Interviewer: The target is a type II toxin-antitoxin system VapC family toxin from Rhodoluna: MARLVIDTSVLISIARQQIDIEKVVSPSDDLLLPTVVIAEFLTGIELMKSAKSKIRQIQFLTHFKALAEVLEFTESEARAFAVLEASAVRAGTPMSEFDLVIAAHATVESALLLTSDKKSRFAELPGVIARVV

The starting binder is a nanobody, numbered sequentially along its chain: QVQLVESGGGLVQPGGRLRLSCAASGFGFNVILMQWYRQSPGTERELVAAINIMFDEIDYGDSVKGRFTISRDNAKTTVYLEMNSLKPEDTATYYCSAYYKFRDYWGRGTQVTVSS

In silico complex, binder last:
């Protein structure tokens, strides 16, 4: 039984049917969905023109959220974020603030961070364990 | 560091054809939107074409609908603008933009001139 935090690339890949969530996540695993990932996905939906297509993607997100635990950004995540941000600054390899929020969730939850982005740099952060799916 | 580099502009006669390219580097999987804009001196910047990368949804400005086609090559992270039946009023600097990680990125632009 593992706790799995996903980034936006995984959510997009599932929405596009490019990965099968059942082959990546076992039924006993906890699937964790940060609100920043929801924000990125919703931004993509808000930028769509077709009302019919928007409704389809909203329905996908609603069903996916029912399978996941939604993670909110609290003081615990803020403290983890500060540690990760400072580490990246000291290394001279800054990362996107939104990626750092996702990584902070992973450290607070002691979770494996799943990404579909082969170029992601999550594993460079201290205490972050990431897997490319 | 993300970069956008436009190419393919030039001088063409009315009725002619051009293909613009926007080469994107440093972008990750979750680029949300890529767009082509154009601007002539003394005019406001005008949306030409957009592709919602997340959902592969395409939109065009009214003045180019039916003549221009936006497309992409995921393997190379390149977005194209096929411009057909070019008119003198299409003369402008064409800019590529990308919305990525909640920020807008812009290229330097490429000049398209349509004249006899």
């Amino acid at each position: 039984m593992a706790r799995l935090v996903i980034d936006t690339s995984v959510l997009i890949s599932i929405a596009r049917q490019q990965i099968d969530i059942e082959k990546v996540v076992s039924p006993s695993d906890d699937l964790l969905l940060p609100t920043v990932v929801i924000a990125e996905f919703l931004t993509g939906i808000e930028l769509m023109k077709s009302a019919k297509s928007k409704i389809r993607q909203i329905q996908f997100l609603t069903h996916f959220k029912a399978l996941a635990e939604v993670l909110e950004f609290t003081e615990s995540e803020a403290r983890a974020f500060a540690v990760l941000e400072a580490s990246a600054v000291r290394a001279g390899t800054p990362m996107s603030e939104f990626d750092l929020v996702i990584a902070a969730h992973a450290t607070v939850e002691s979770a494996l961070l799943l990404t579909s982005d082969k170029k992601s740099r999550f594993a460079e952060l201290p205490g972050v364990i990431a897997r490319v799916v | 560091q993300v970069q956008l580099v436009e190419s393919g502009g030039g001088l063409v006669q009315p009725g002619g054809r051009l293909r613009l390219s926007c080469a994107a580097s440093g972008f990750g999987f979750n680029v949300i939107l890529m767009q082509w804009y154009r601007q002539s001196p003394g005019t406001e910047r005008e949306l030409v074409a957009a592709i919602n990368i997340m959902f592969d949804e395409i939109d065009y400005g009214d003045s180019v609908k039916g003549r221009f086609t936006i497309s992409r090559d995921n393997a190379k992270t390149t977005v194209y603008l096929e411009m057909n039946s070019l008119k003198p009023e299409d003369t402008a600097t064409y800019y590529c933009s990308a919305y990525y990680k909640f920020r807008d990125y812009w290229g330097r632009g490429t000049q398209v001139t349509v004249s006899s």

Designer: All structures and binding effects here come from computation, not measurement.

Interviewer: Is the first candidate, p.Leu33Ser + p.Ile53Tyr, favourable for binding?

Designer: Strongly unfavourable, by prediction. In the starting binder, CDR1's Leu33 packs against target Leu47, and the backbone of CDR2's Ile53 hydrogen-bonds to target Arg16. The candidate has no reliable pose, and neither mutation can be singled out.

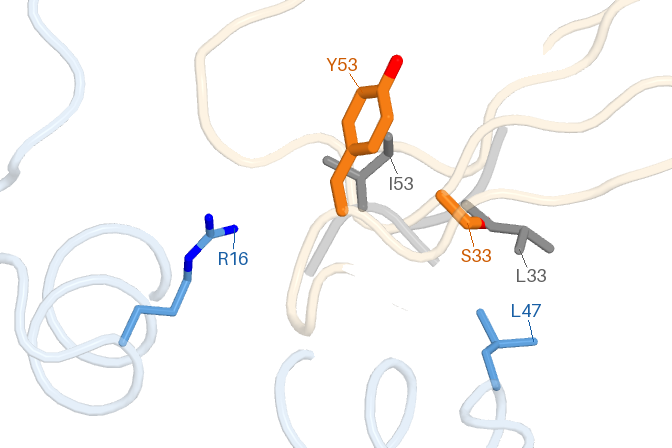
The p.Leu33Ser + p.Ile53Tyr sites with target Arg16 and Leu47, showing old side chains in gray, new ones in orange and target residues in blue. Only one of the repeated predictions is pictured each time, with dashes for its possible hydrogen bonds; the text goes by what most predictions agree on, which may be fewer bonds.

Interviewer: Does p.Asp104Thr improve affinity?

Designer: Yes, predicted affinity improves, making this the current lead. Neither side chain at this CDR3 position touches the target steadily, and binder Lys76 now sits near the similarly charged target Arg16. The contacts don't explain the gain.

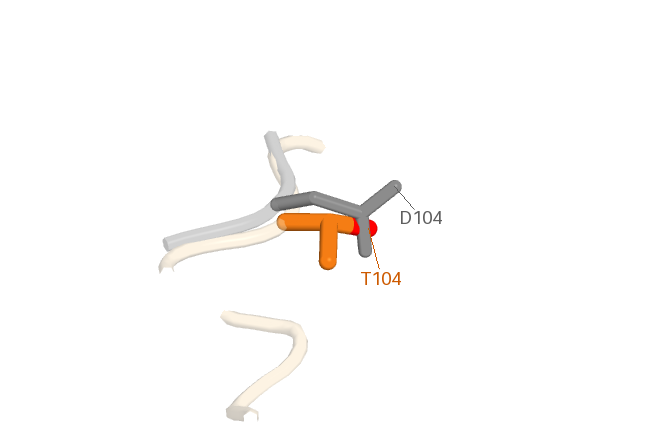
The p.Asp104Thr site, with no target residue close enough to draw.

Interviewer: How does p.Phe29Ala stack up against the current lead?

Designer: Ahead in predicted binding, so it is carried forward. The CDR1 ring packed against target Ser9 and Ile12; alanine meets target Asp117 instead, while binder Asn30 loses its packing with target Glu40. Perhaps less bulk lets the loop settle better.

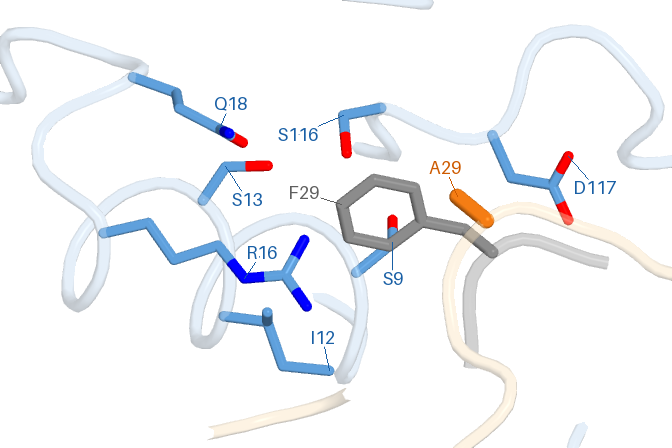
The p.Phe29Ala site, with target residues including Ser9, Ile12 and Asp117.

Interviewer: Is p.Ile32Val favourable or unfavourable?

Designer: Neither; it looks neutral in the predictions, so isoleucine stays. This CDR1 residue packs against target Glu40, whereas the shorter valine only grazes target Gly44 and Leu47. Slight trimming seems tolerable.

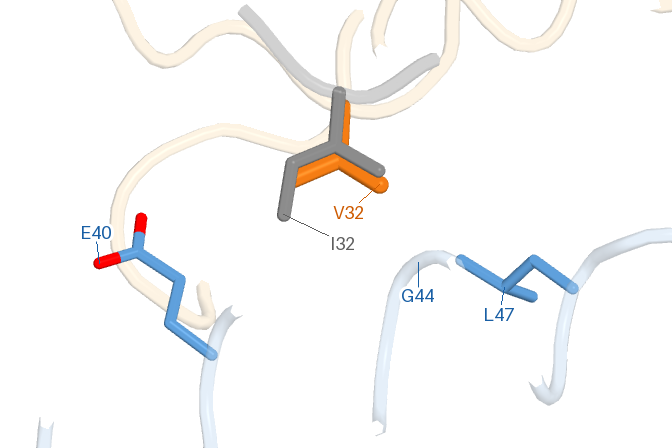
The p.Ile32Val site beside target Glu40, Gly44 and Leu47.

Interviewer: Does affinity rise with p.Phe55Glu + p.Glu57Tyr?

Designer: No, it is predicted to drop sharply. In CDR2, Phe55 nestles among target Phe41, Gly44, Ile45, Met48 and Gln57. Binder Glu57 packs against target Met48 and Lys49 and hydrogen-bonds to the backbone of Lys49 and Ser50. No dependable pose remains. Placing charge in a greasy patch could be responsible, as could disrupting those bonds.

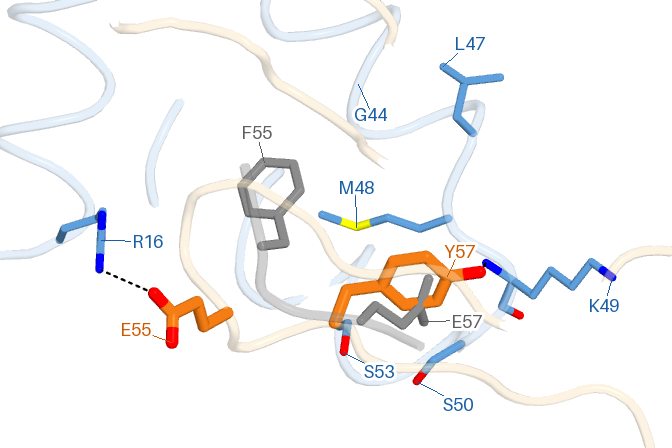
The p.Phe55Glu + p.Glu57Tyr sites, with target residues including Gly44, Met48, Lys49 and Ser50.

Interviewer: Where does p.Met54Leu stand against the current lead?

Designer: Far behind in modelled binding. CDR2's methionine lies against target Ile12, Phe41 and Gly44. Leucine keeps the first two and adds packing and a backbone hydrogen bond with target Arg16, but loses Gly44, and binder Ala29 leaves target Asp117. A flexible, unbranched chain may fit better here.

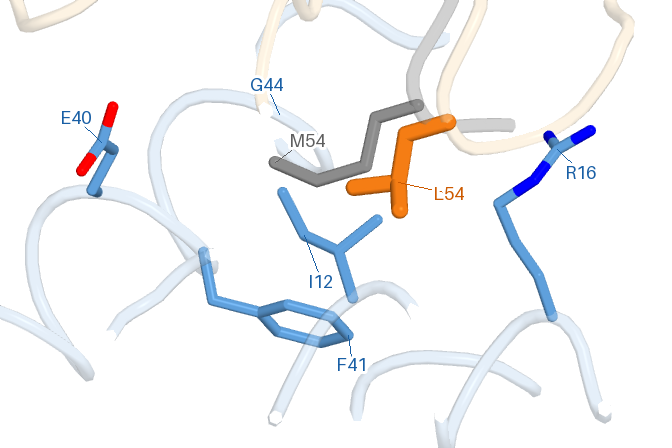
The p.Met54Leu site among target Ile12, Arg16, Glu40, Phe41 and Gly44.

Interviewer: Is p.Gly28Thr good or bad for binding?

Designer: The prediction is unfavourable. CDR1's glycine barely reaches target Asp117; threonine packs against it, while binder Ala29 loses that contact. Binder Arg103 gains a salt bridge to target Glu97, yet the loop may need glycine's freedom more.

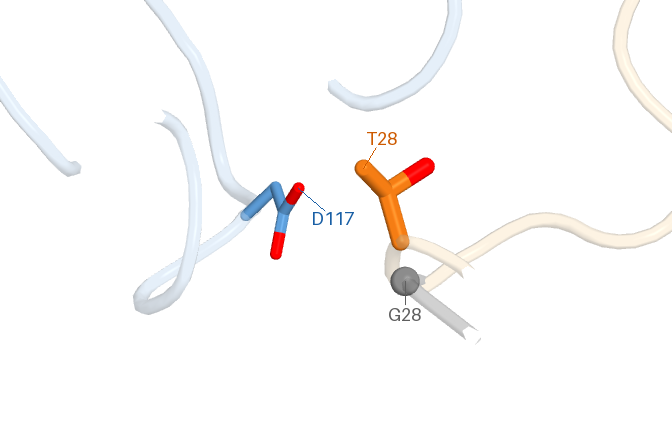
The p.Gly28Thr site beside target Asp117.

Interviewer: Does p.Ile32Tyr strengthen binding?

Designer: No, computed affinity falls steeply. Isoleucine's packing against target Glu40 gives way to no credible pose. Since valine is tolerated, the large ring probably lacks room against that helix.

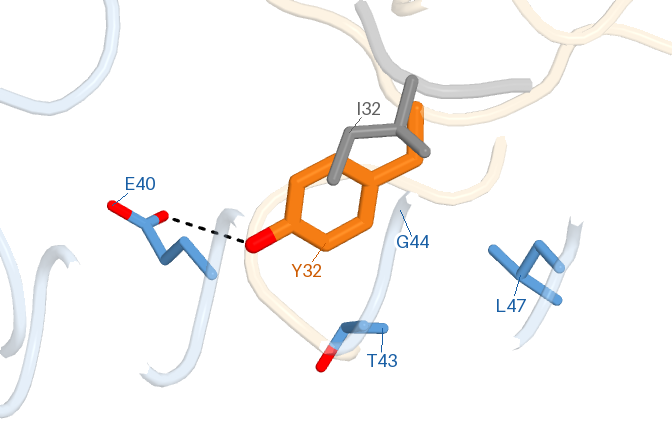
The p.Ile32Tyr site with target Glu40, Thr43, Gly44 and Leu47.

Interviewer: How does p.Gly26Phe + p.Phe55Ser compare with the current lead?

Designer: Behind it in predicted binding. CDR1 position 26 has no steady target contact either way. Binder Ser55 retains only target Met48 from the ring's patch, though neighbouring binder residues gain contacts. Lost hydrophobic packing is a plausible cause, but the mutations aren't separated.

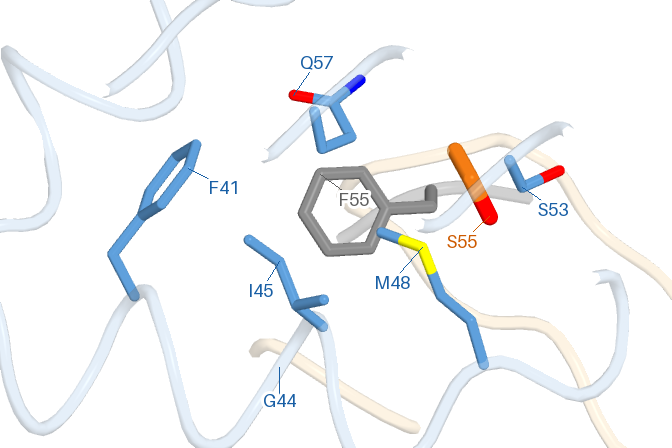
The p.Phe55Ser site, with target residues including Phe41, Ile45, Met48 and Gln57.

Interviewer: What is the verdict on p.Ile53Asp + p.Phe55His?

Designer: Very unfavourable for predicted binding. Binder Asp53 preserves the backbone bond to target Arg16. Binder His55 packs against and hydrogen-bonds to target Gln57, but abandons the rest of the patch. A polar ring may be a poor substitute, although the aspartate could also hurt.

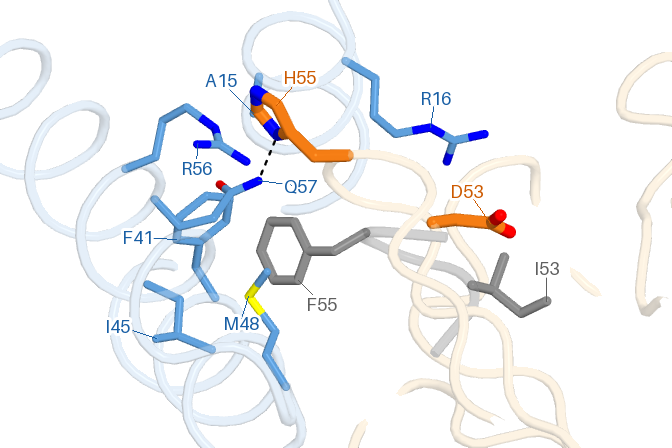
The p.Ile53Asp + p.Phe55His sites, with target residues including Arg16, Phe41 and Gln57.

Interviewer: Is affinity any higher with p.Ile53Leu?

Designer: No, predicted affinity is steady, and the current lead stands. Both residues bond to target Arg16 through their backbone, which may explain why swapping similar side chains matters little.

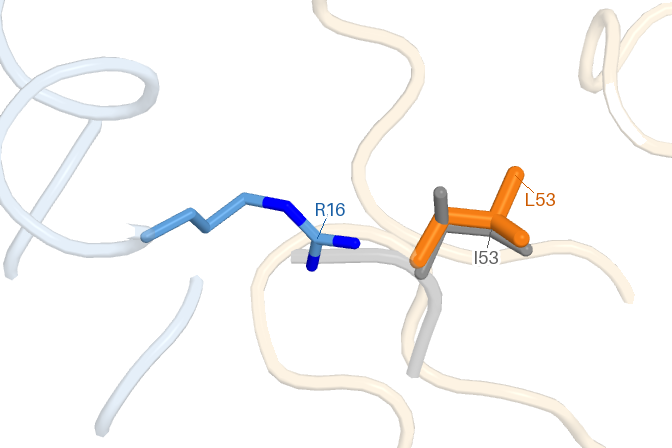
The p.Ile53Leu site beside target Arg16.

Interviewer: How does p.Asn52Thr + p.Phe55Thr measure up?

Designer: It trails far behind in modelled binding. CDR2's Asn52 hydrogen-bonds to the backbone of target Gly44, which binder Phe55 also covers. With two threonines, no trustworthy pose emerges. Either may be too short to do its predecessor's job.

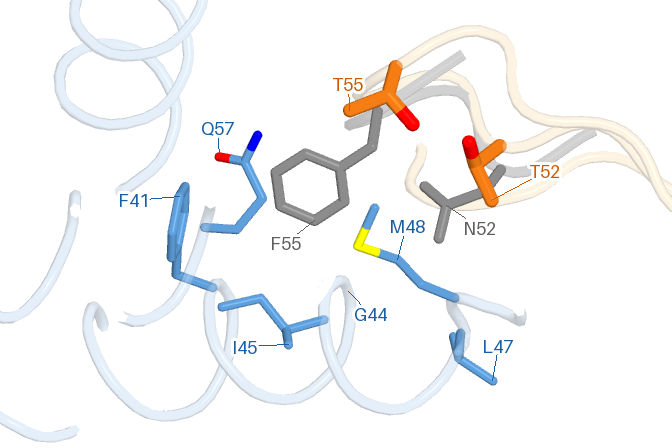
The p.Asn52Thr + p.Phe55Thr variant laid onto the earlier design's pose, with target residues including Phe41, Gly44 and Met48.

Interviewer: Is p.Phe55Tyr + p.Tyr100Arg favourable?

Designer: It is predicted to be highly unfavourable. Tyrosine adds a hydroxyl to the binder ring occupying the patch around target Phe41 and Ile45, while arginine adds charge at a CDR3 position with no steady target contact. The pair yields no reliable pose.

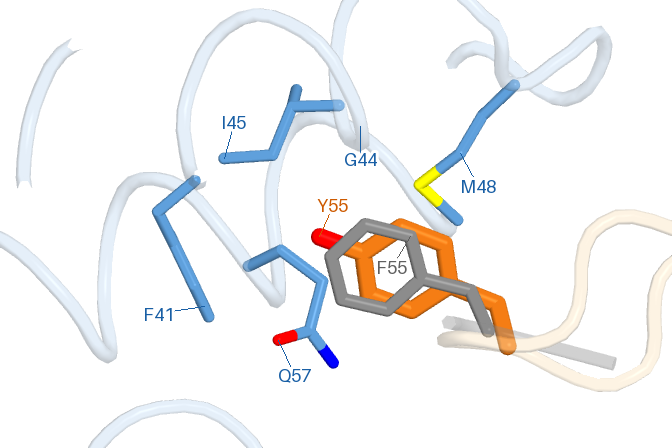
The p.Phe55Tyr site among target Phe41, Gly44, Ile45, Met48 and Gln57.

Interviewer: Does p.Tyr100Arg alone improve affinity?

Designer: No, expected affinity drops. Arginine just brushes target Glu40, and binder Lys101 gains a backbone hydrogen bond there, which doesn't explain the decline. The pose survives, however, suggesting that binder Tyr55 contributes to the previous candidate's larger loss.

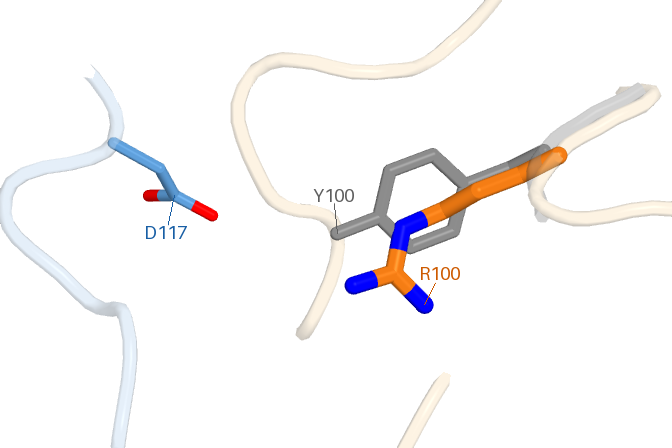
The p.Tyr100Arg site with target Asp117.

Interviewer: Where does p.Asp59Arg place against the current lead?

Designer: Behind it, in computed binding. CDR2's aspartate packs against target Lys49 and forms a salt bridge with it. Arginine keeps only the packing, so replacing attraction with like charge is the likely cost.

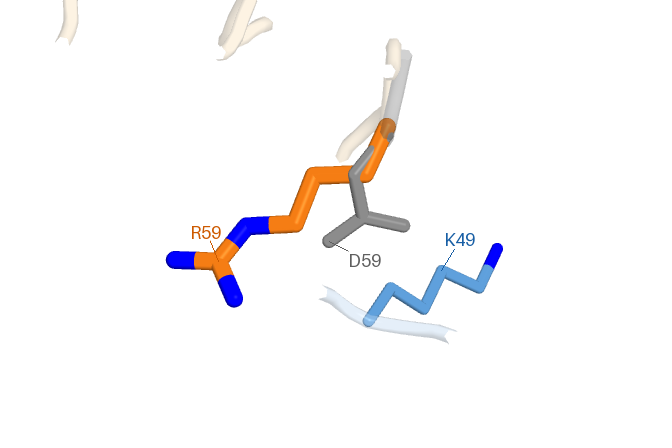
The p.Asp59Arg site beside target Lys49.

Interviewer: Is p.Asn30Asp + p.Tyr99Leu favourable or unfavourable?

Designer: Favourable by prediction, and it becomes the current lead. CDR1 position 30 shifts from target Ser9 to Thr8 and Glu40, despite sharing Glu40's charge. In CDR3, tyrosine packed against target Thr43; leucine only skims Thr43 and Leu47. Binder Met54 gains target Glu40, while binder Ala29 loses target Asp117. Repacking may help, but neither mutation earns individual credit.

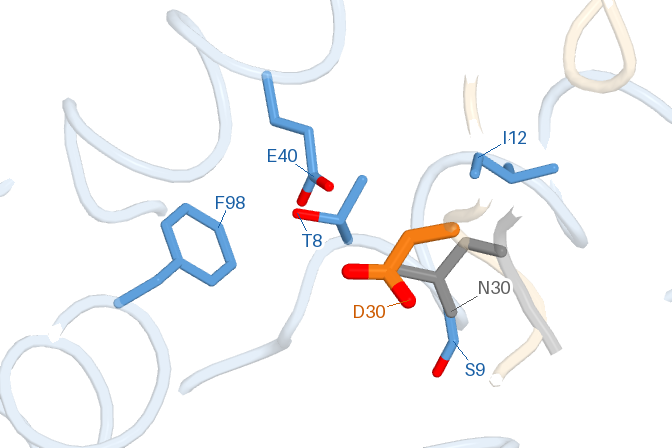
The p.Asn30Asp site with target Thr8, Ser9, Ile12, Glu40 and Phe98.

Interviewer: Does p.Gly28Ser + p.Leu99Ile raise affinity?

Designer: No, predicted affinity falls a long way. Binder position 28 still grazes target Asp117, binder Ile99 keeps only the faint touch on target Leu47, and binder Asp30 stops packing against target Glu40. Such small shifts hardly explain the size of the loss; altered loop shape might.

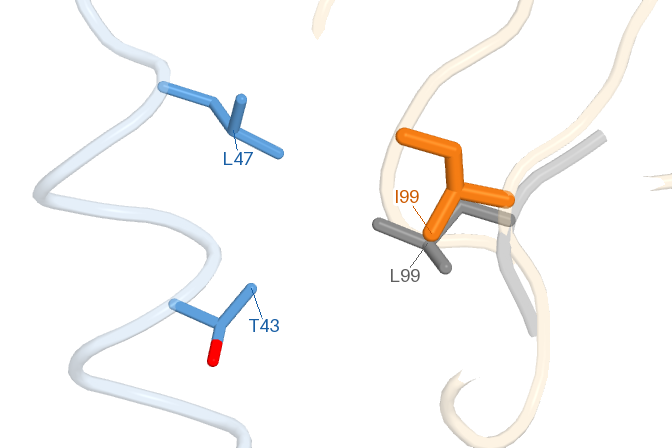
The p.Leu99Ile site beside target Thr43 and Leu47.

Interviewer: Which design is best overall?

Designer: The one carrying p.Phe29Ala + p.Asn30Asp + p.Tyr99Leu + p.Asp104Thr, predicted to bind far better than the start, with a confidently modelled interface: QVQLVESGGGLVQPGGRLRLSCAASGFGADVILMQWYRQSPGTERELVAAINIMFDEIDYGDSVKGRFTISRDNAKTTVYLEMNSLKPEDTATYYCSALYKFRTYWGRGTQVTVSS

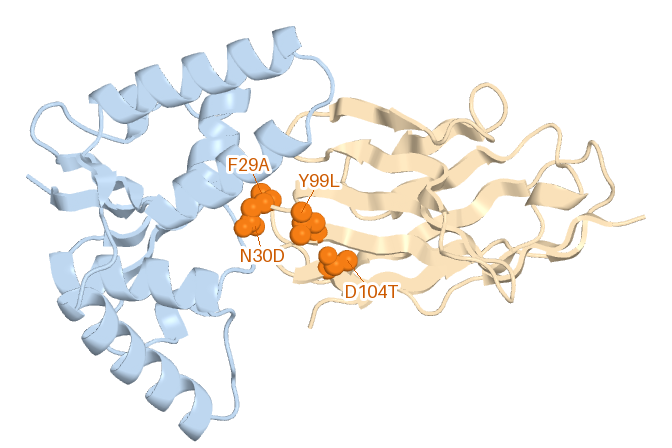
The whole final complex, with the target pale blue, the binder pale orange and side chains that differ from the start as orange spheres.

Interviewer: What does this target want from a binder?

Designer: The predictions favour a hydrophobic CDR2 core, with Met54 and Phe55 against the target surface around Phe41. Every candidate replacing either fares worse, although Phe55 never changes alone. Around them, binder Asn52 and Glu57 bond to the target backbone, the backbone at binder position 53 holds target Arg16, and acidic binder Asp59 pairs with target Lys49.

In CDR1, they favour glycine at 28, a small residue at 29, isoleucine or valine at 32, and Leu33 against target Leu47. In CDR3, Phe102 packs against target Ala39, Glu40 and Phe98, while binder Lys101 and Arg103 pair with target Asp99 and Glu97; these three remain unvaried. Binder Thr104 is favoured, as are Asp30 and Leu99 together.

The predictions argue against polar replacements at binder position 55, leucine at 54, a large ring at 32, and arginine at 59 or 100.